Fitting a nanobody to a DUF2187 protein

The surface our nanobody covers is a patch of strands and loops, with greasy and aromatic side chains lying among lysines and polar groups. It belongs to the target, a DUF2187 domain-containing protein from Tetragenococcus halophilus.

Target sequence: MIQEKIHVGGLNFDKPKPTVSKKKGIKLGDICRAKSEMFSGWLRCEVVKLYQNAAMVKIIACRNPQDDVVQHELDDVAIVRIRDLTVLKEVS

Starting nanobody: QVKLQQSGGGLVQPGGSLRLSCAASESLSKFIGVGWYRQAPGNQRELVATILLGGILDYADSVKGRFTISRDNAKNTVYLQMNNLEPGDTAVYYCNLGELLGHPDTIDYWGQGTQVTVSS

The two are predicted to dock like this:
Amino acid sequence: MIQEKIHVGGLNFDKPKPTVSKKKGIKLGDICRAKSEMFSGWLRCEVVKLYQNAAMVKIIACRNPQDDVVQHELDDVAIVRIRDLTVLKEVS
Amino acid sequence: QVKLQQSGGGLVQPGGSLRLSCAASESLSKFIGVGWYRQAPGNQRELVATILLGGILDYADSVKGRFTISRDNAKNTVYLQMNNLEPGDTAVYYCNLGELLGHPDTIDYWGQGTQVTVSS
Repeated sequence: MIQEKIHVGGLNFDKPKPTVSKKKGIKLGDICRAKSEMFSGWLRCEVVKLYQNAAMVKIIACRNPQDDVVQHELDDVAIVRIRDLTVLKEVS
Repeated sequence: QVKLQQSGGGLVQPGGSLRLSCAASESLSKFIGVGWYRQAPGNQRELVATILLGGILDYADSVKGRFTISRDNAKNTVYLQMNNLEPGDTAVYYCNLGELLGHPDTIDYWGQGTQVTVSS
């Protein structure tokens, strides 16, 4: 054990890891439409991490193909405000 | 390895102000999030404030309007201005640099911690 459970930059087990947002009830794994000032069009994305008022999302697709450059530069990751996420319902 | 050096903190009366600093050995722009957490004895470490990718600010509800996070990219330093301090703000404050951009499975980096004590 590298004495990381209480000290230096471990796996963040001392850091809050919410699984559901307090606002909108957004959960890890939700597929969402998102907007962000870093992109010109809407994003289709998966929620992969939650912060207090924001989420990290994995970008599945950009509505505007020119945003593919930005998506690539960010390694398919974006930070978006929870208020700018809309959960997409399953099509069945 | 990223090194973080914290400064600031101390003892202050309720209603007072403090400014915390955290100097990093690498550019802050390499990280998805840069910010501050705090831990009081017997409690879990909790978010205080983070500057996230794209300049998005993420504050705990308990500090909104009283605390302001900022950074100086030329100095690789993140700051927390704490105003109107309350006894409930008493904690050890840790700066945190979260995940290198382009390396999403890297661990976070934490500062050494600084004590803030708000006592009447």

Every structure and every change in binding here comes from a computational model, not from measurement. Residues are numbered sequentially along each chain, without an antibody numbering scheme. Each candidate is compared with the baseline, the best design so far, and its mutation is carried forward only if it comes out ahead.

Problem. Leu52, in the binder's CDR2 loop, rests against target Tyr51 and Ile79. Does p.Leu52Glu make the nanobody a weaker binder in the model?

Solution. Yes, it is predicted to be weaker, and the model cannot place it reliably. A charged carboxylate probably pays dearly for giving up water between an aromatic ring and a hydrocarbon side chain.

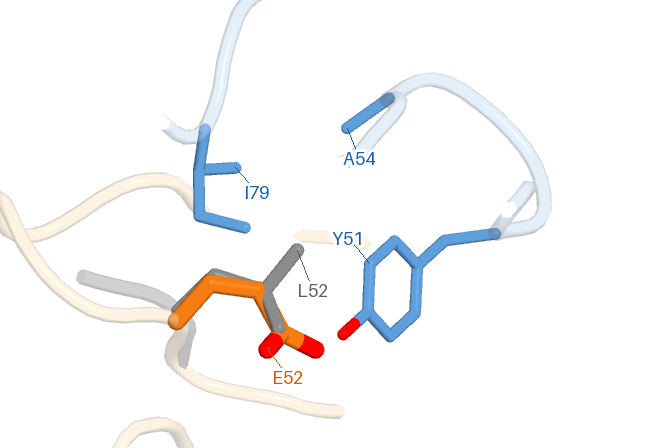
p.Leu52Glu laid onto the baseline pose, with the old side chain gray, the new one orange, and target Tyr51, Ala54 and Ile79 blue. Only one of the repeated predictions is pictured each time, with dashes for its possible hydrogen bonds; the text follows the consensus of the predictions, so the two can differ.

Problem. Binder Asp58, also in CDR2, lies against target Tyr51, Gln52 and Asn53, hydrogen bonding to the backbone of the latter two and to the Asn53 side chain. If p.Asp58Lys were built, would we expect it to beat the baseline?

Solution. Probably not; it is predicted to fall short, with no trustworthy pose. Aspartate accepts hydrogen bonds, whereas the long, positive lysine side chain donates them and presumably cannot serve the same loop.

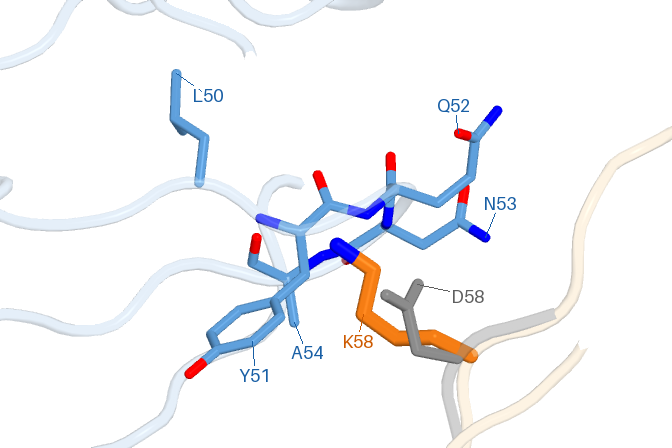
p.Asp58Lys laid onto the baseline pose, near target Tyr51, Gln52 and Asn53.

Problem. Return to binder Leu52 and its contact with target Tyr51 and Ile79. Does p.Leu52Pro improve or worsen predicted binding?

Solution. It worsens it, and the pose is uncertain. Proline is nonpolar, but it lacks leucine's reach and constrains the backbone. Like glutamate, it probably fails to replace the hydrophobic contact.

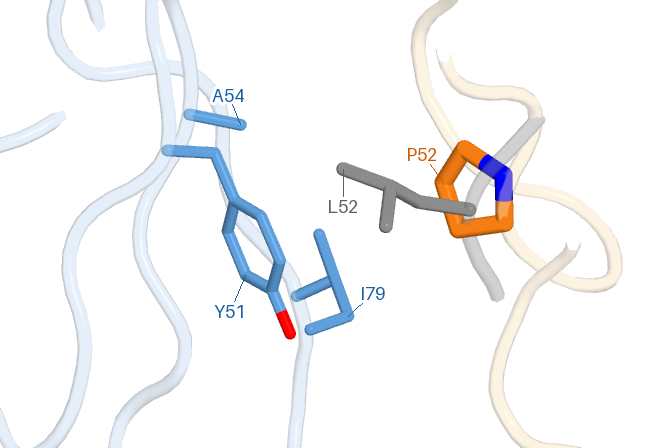
p.Leu52Pro laid onto the baseline pose, near target Tyr51, Ala54 and Ile79.

Problem. Asn96, at the base of the binder's CDR3, hydrogen bonds to target Lys15. Any predicted benefit from p.Asn96Gln?

Solution. None; it is a liability in the model, which finds no convincing arrangement. Glutamine offers the same amide one carbon farther out, so distance may matter as much as chemistry here.

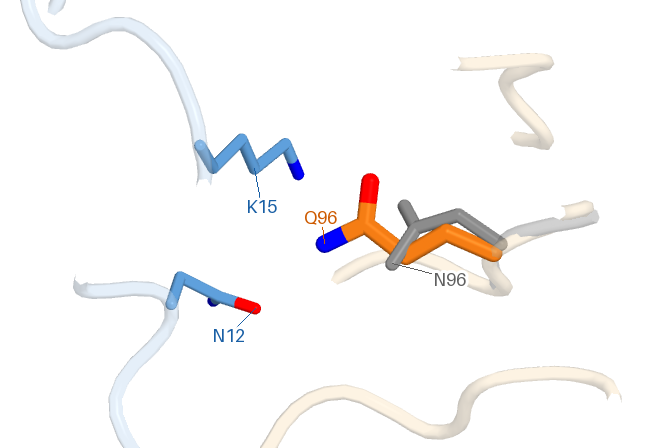
p.Asn96Gln laid onto the baseline pose, near target Asn12 and Lys15.

Problem. Binder Ile56, in CDR2, lies along target Ile79, Val80 and Arg81. Is predicted binding weaker with p.Ile56Phe?

Solution. Yes, weaker, and the complex is no longer modelled with confidence. Both residues are hydrophobic, but a broad, rigid ring may not fit where the branched chain does.

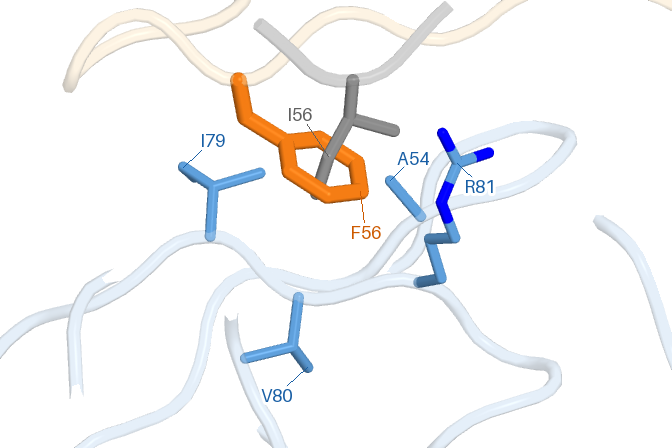
p.Ile56Phe near target Ile79, Val80 and Arg81.

Problem. Leu53, in the binder's CDR2, touches target Leu74 and Ile79. Supposing we made p.Leu53Gly, should it outdo the baseline?

Solution. Probably not; the prediction is poorer and the placement doubtful. Removing the side chain likely sacrifices the hydrophobic contact and may loosen the loop.

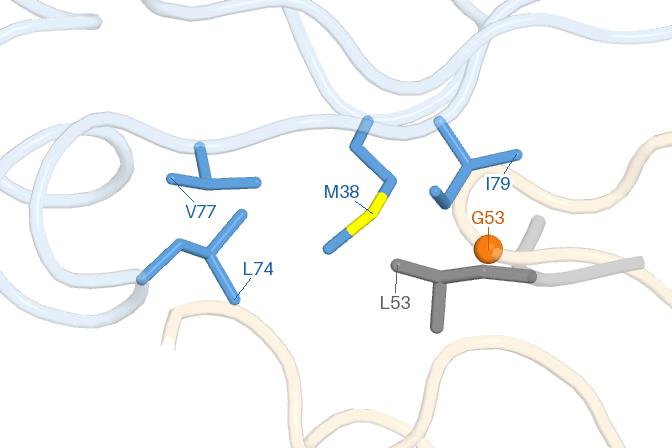
p.Leu53Gly near target Leu74, Val77 and Ile79.

Problem. Binder Asp58 is hydrogen bonded to the target loop at Gln52 and Asn53. Which way does p.Asp58Phe move predicted binding?

Solution. It worsens it, leaving no dependable pose. A ring might seem a fair neighbor for target Tyr51, but it cannot supply aspartate's hydrogen bonds, which is the likely cost.

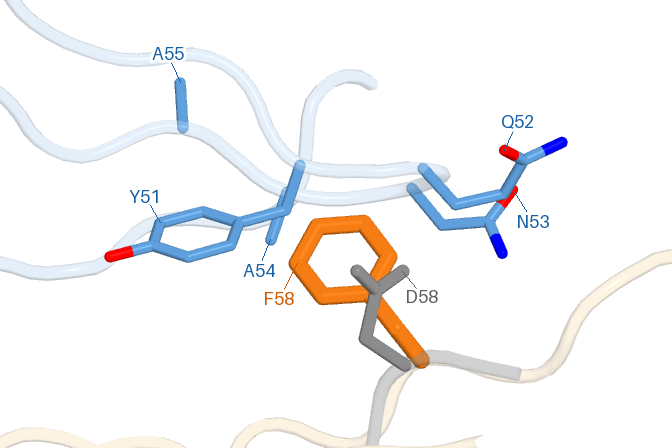
p.Asp58Phe laid onto the baseline pose, near target Tyr51, Gln52 and Asn53.

Problem. Binder Asp108, in CDR3, forms a salt bridge with target Lys15. Does the model find any benefit in p.Asp108Tyr?

Solution. None; predicted binding suffers and the docking is uncertain. Tyrosine adds bulk and removes the negative charge, which probably leaves the lysine less well matched.

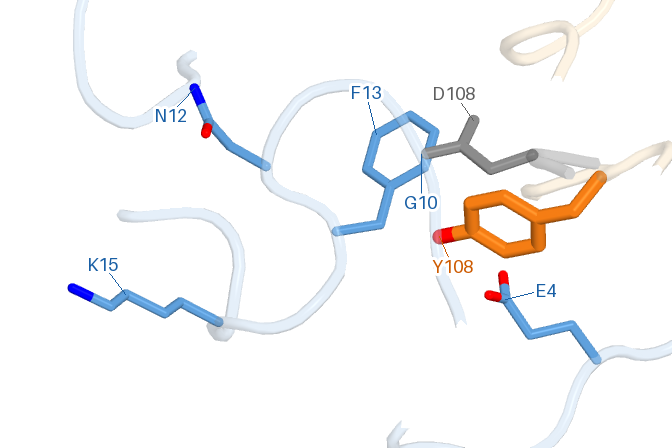
p.Asp108Tyr near target Asn12, Phe13 and Lys15.

Problem. Take binder Leu53 again, against target Leu74 and Ile79. Does p.Leu53Ile weaken the modelled binding?

Solution. Not weaker, just about equivalent, so the baseline keeps leucine. The pose shifts and isoleucine only grazes those residues, while binder Glu99 gains a hydrogen bond to target Tyr51. That gain may offset the looser contact.

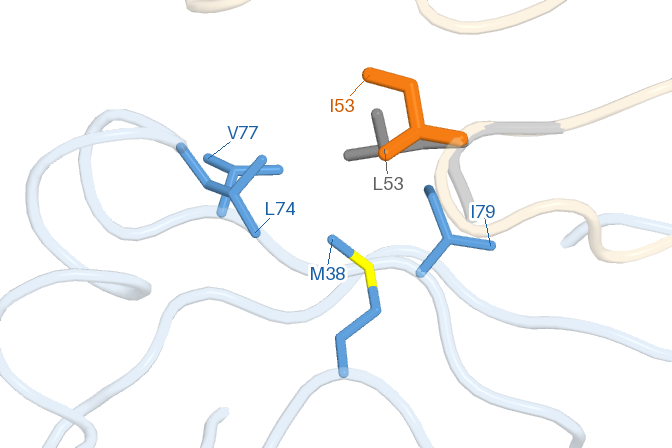
p.Leu53Ile near target Leu74, Val77 and Ile79.

Problem. Binder Tyr59, in CDR2, hydrogen bonds through its backbone to target Asn53. If p.Tyr59Leu were built, would we expect it to beat the baseline?

Solution. Most likely, yes; it is predicted to bind better and becomes the baseline. The backbone bond survives, and binder Glu99 now leans against target Lys49. Leucine makes no new contact itself, so the contacts do not clearly explain the gain.

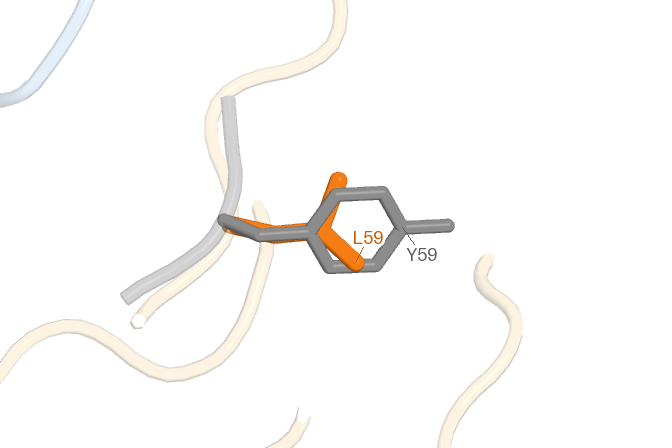
p.Tyr59Leu, with no target residue close enough to be drawn.

Problem. In this baseline, binder Leu53 rests on target Ile79. Does p.Leu53Val help or hurt predicted binding?

Solution. It hurts. The pose moves, and valine hardly reaches Ile79. With glycine also worse and isoleucine level, the position appears to need a hydrophobic side chain of about leucine's size.

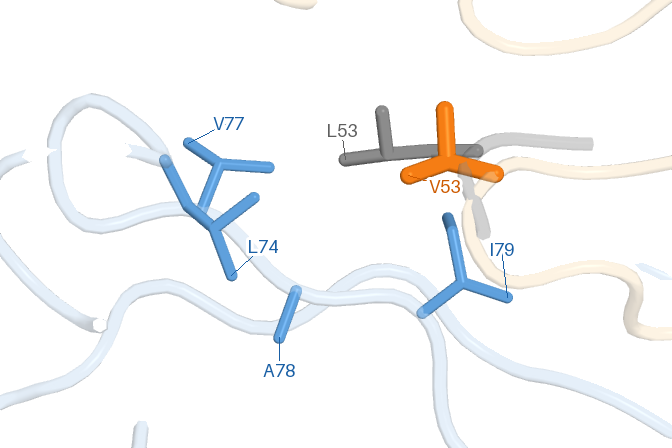
p.Leu53Val near target Leu74, Val77 and Ile79.

Problem. Binder Gly54, in CDR2, just brushes target Met38. Any predicted benefit from p.Gly54Ser?

Solution. None; it is a large liability in the model, and no reliable pose emerges. So faint a contact does not explain this. The loop may need a backbone shape that glycine adopts easily, or lack room for a side chain.

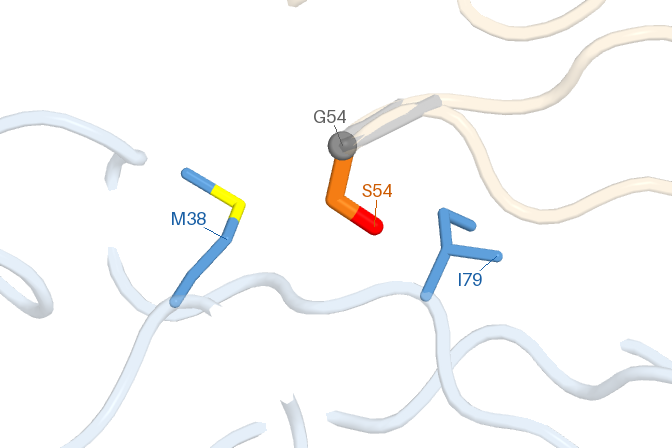
p.Gly54Ser near target Met38 and Ile79.

Problem. Binder Gly102, in CDR3, makes only glancing contact with target Asp75. Does p.Gly102His leave us with a weaker binder in the model?

Solution. Not weaker; it is predicted to be stronger, and it joins Leu59 in the baseline. The pose shifts, and histidine lies against Asp75 and hydrogen bonds to it. Offering a donor to that carboxylate plausibly accounts for the gain.

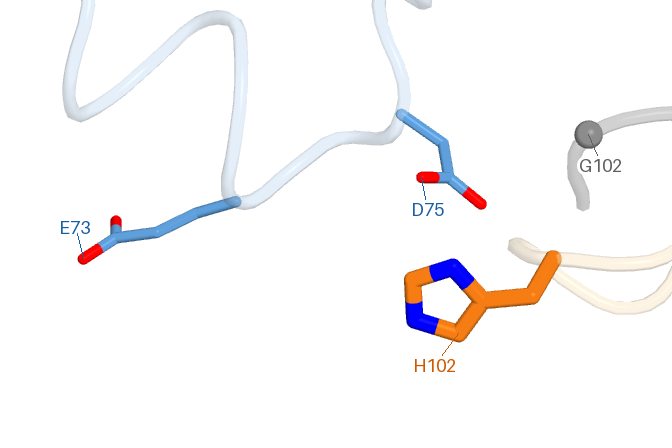
p.Gly102His near target Glu73 and Asp75.

Problem. Binder Asp58 still touches and hydrogen bonds to target Gln52 and Asn53. Were p.Asp58Leu made, should it surpass the baseline?

Solution. Probably not; it is predicted to fall far short, with an unresolved pose. Leucine roughly mimics aspartate's branched shape without its oxygens, suggesting that shape alone is insufficient.

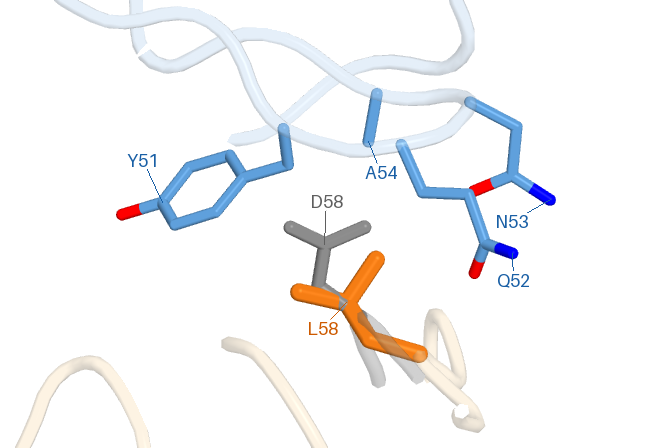
p.Asp58Leu near target Tyr51, Gln52 and Asn53.

Problem. Stay with binder Asp58 and its bonds to target Gln52 and Asn53. Does p.Asp58Met improve or worsen predicted binding?

Solution. It worsens it greatly, and the model again cannot settle on a placement. Methionine is flexible, but its sulfur is a poor acceptor and probably no substitute for the carboxylate.

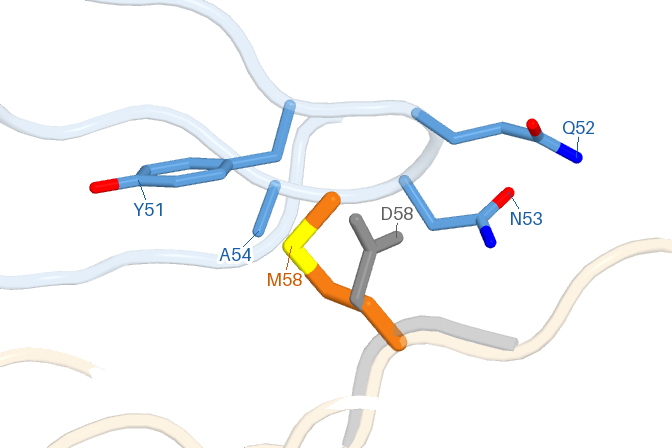
p.Asp58Met laid onto the baseline pose, near target Tyr51, Gln52 and Asn53.

Problem. Binder Leu59 holds target Asn53 through a backbone hydrogen bond. Anything to gain in the model from p.Leu59Val?

Solution. No predicted benefit and no real harm, so leucine stays. The pose shifts and the backbone bond passes to target Gln52. Tyrosine, leucine and valine all bind through the main chain here, which leaves tyrosine's poorer showing unexplained.

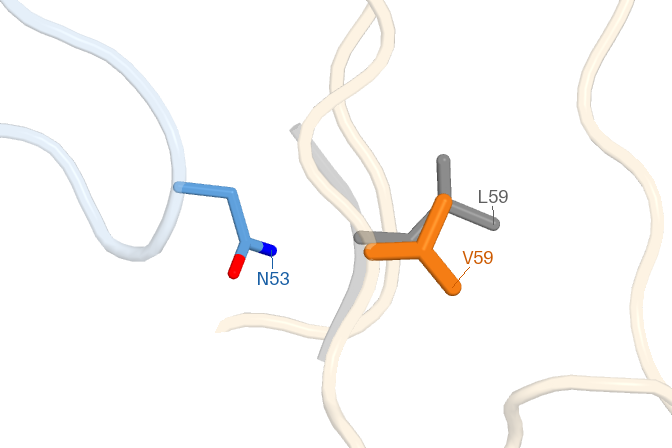
p.Leu59Val near target Asn53.

Problem. Binder Gly98, in CDR3, has no consistent contact with the target. Does p.Gly98Glu weaken predicted binding?

Solution. No, it strengthens it, and the mutation enters the baseline. Glutamate forms salt bridges with target Lys15 and Lys49, and both touches and hydrogen bonds to target Tyr51. A negative charge between these lysines is the likely source of the gain.

The pose also shifts. Binder Leu100, His103 and Pro104 now meet target Met56, Val77 and Val48, respectively. In exchange, binder Ile32 leaves target Met56, binder Glu99 loses its salt bridge to Lys49, and binder His102 loses its hydrogen bond to Asp75. One mutation can rearrange contacts well beyond its own.

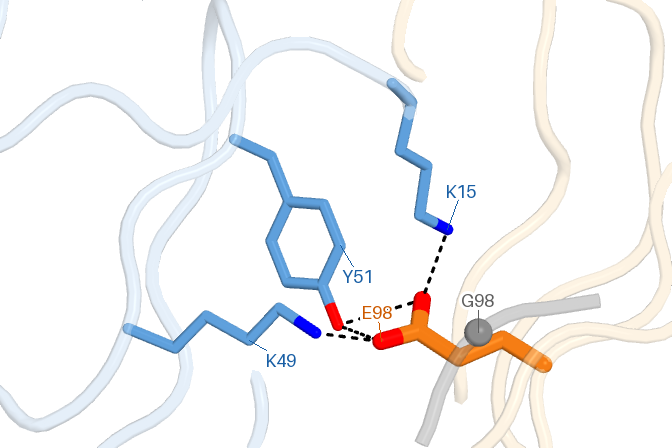
p.Gly98Glu near target Lys15, Lys49 and Tyr51.

Problem. Binder Asp58 retains its hydrogen bonds to target Gln52 and Asn53. If p.Asp58Gly were built, would we expect it to beat the baseline?

Solution. Probably not; it is predicted to be far worse. Glycine scarcely meets Asn53, and in the shifted pose the backbone bond to Asn53 passes from binder Leu59 to Leu57. Binder Arg45 and Ile56 gain contacts with target Asp14 and Val80, respectively, without making up the loss. Since even the smallest residue does badly, missing hydrogen bonds explain the results at this position better than crowding does.

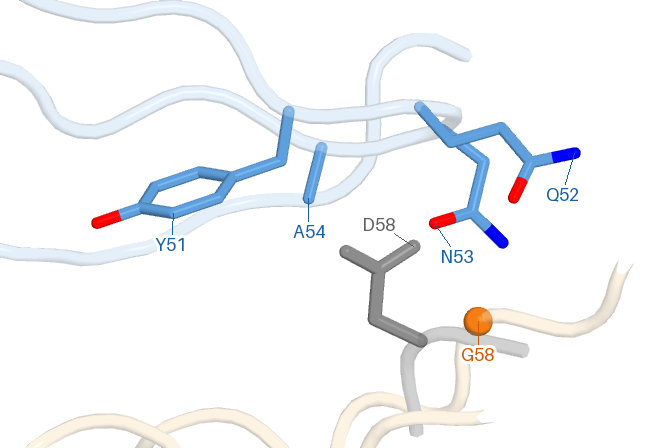
p.Asp58Gly near target Tyr51, Gln52 and Asn53.

The best design overall is therefore p.Tyr59Leu/p.Gly98Glu/p.Gly102His. It has a confidently modelled interface and is predicted to bind far better than the starting nanobody.

Final sequence: QVKLQQSGGGLVQPGGSLRLSCAASESLSKFIGVGWYRQAPGNQRELVATILLGGILDLADSVKGRFTISRDNAKNTVYLQMNNLEPGDTAVYYCNLEELLHHPDTIDYWGQGTQVTVSS

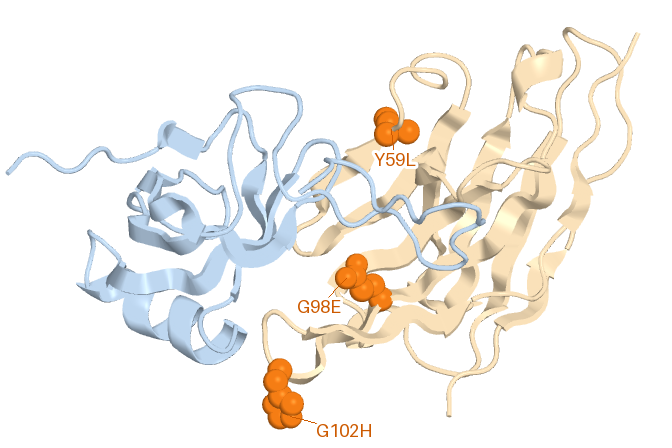
The whole final complex, with the target pale blue, the binder pale orange, and side chains that differ from the start as orange spheres.

So what does this target want from a binder? Around target Lys15 and Lys49, the predictions favor acidic and polar partners: binder Glu98 reaches both, while Asp108 and Asn96 hold Lys15. Framework Tyr37 and Trp110 also flank that lysine, although they were not varied. At the target's Gln52 and Asn53 loop, the predictions favor aspartate at binder position 58, with a backbone bond from position 59, where leucine or valine serves.

Over target Ile79, they favor the aliphatic side chains of binder Leu52, Ile56 and either leucine or isoleucine at 53, with glycine kept at 54. Histidine at binder position 102 helps when introduced, but its bond to target Asp75 is absent from the final model, so its continuing role is uncertain.

The changes to avoid, by these predictions, are charge or proline at binder position 52, a smaller side chain at 53, a bulky ring at 56, a longer amide at 96 and tyrosine in place of the acid at 108. Above all, they argue against adding a side chain at 54 or giving up the carboxylate at 58.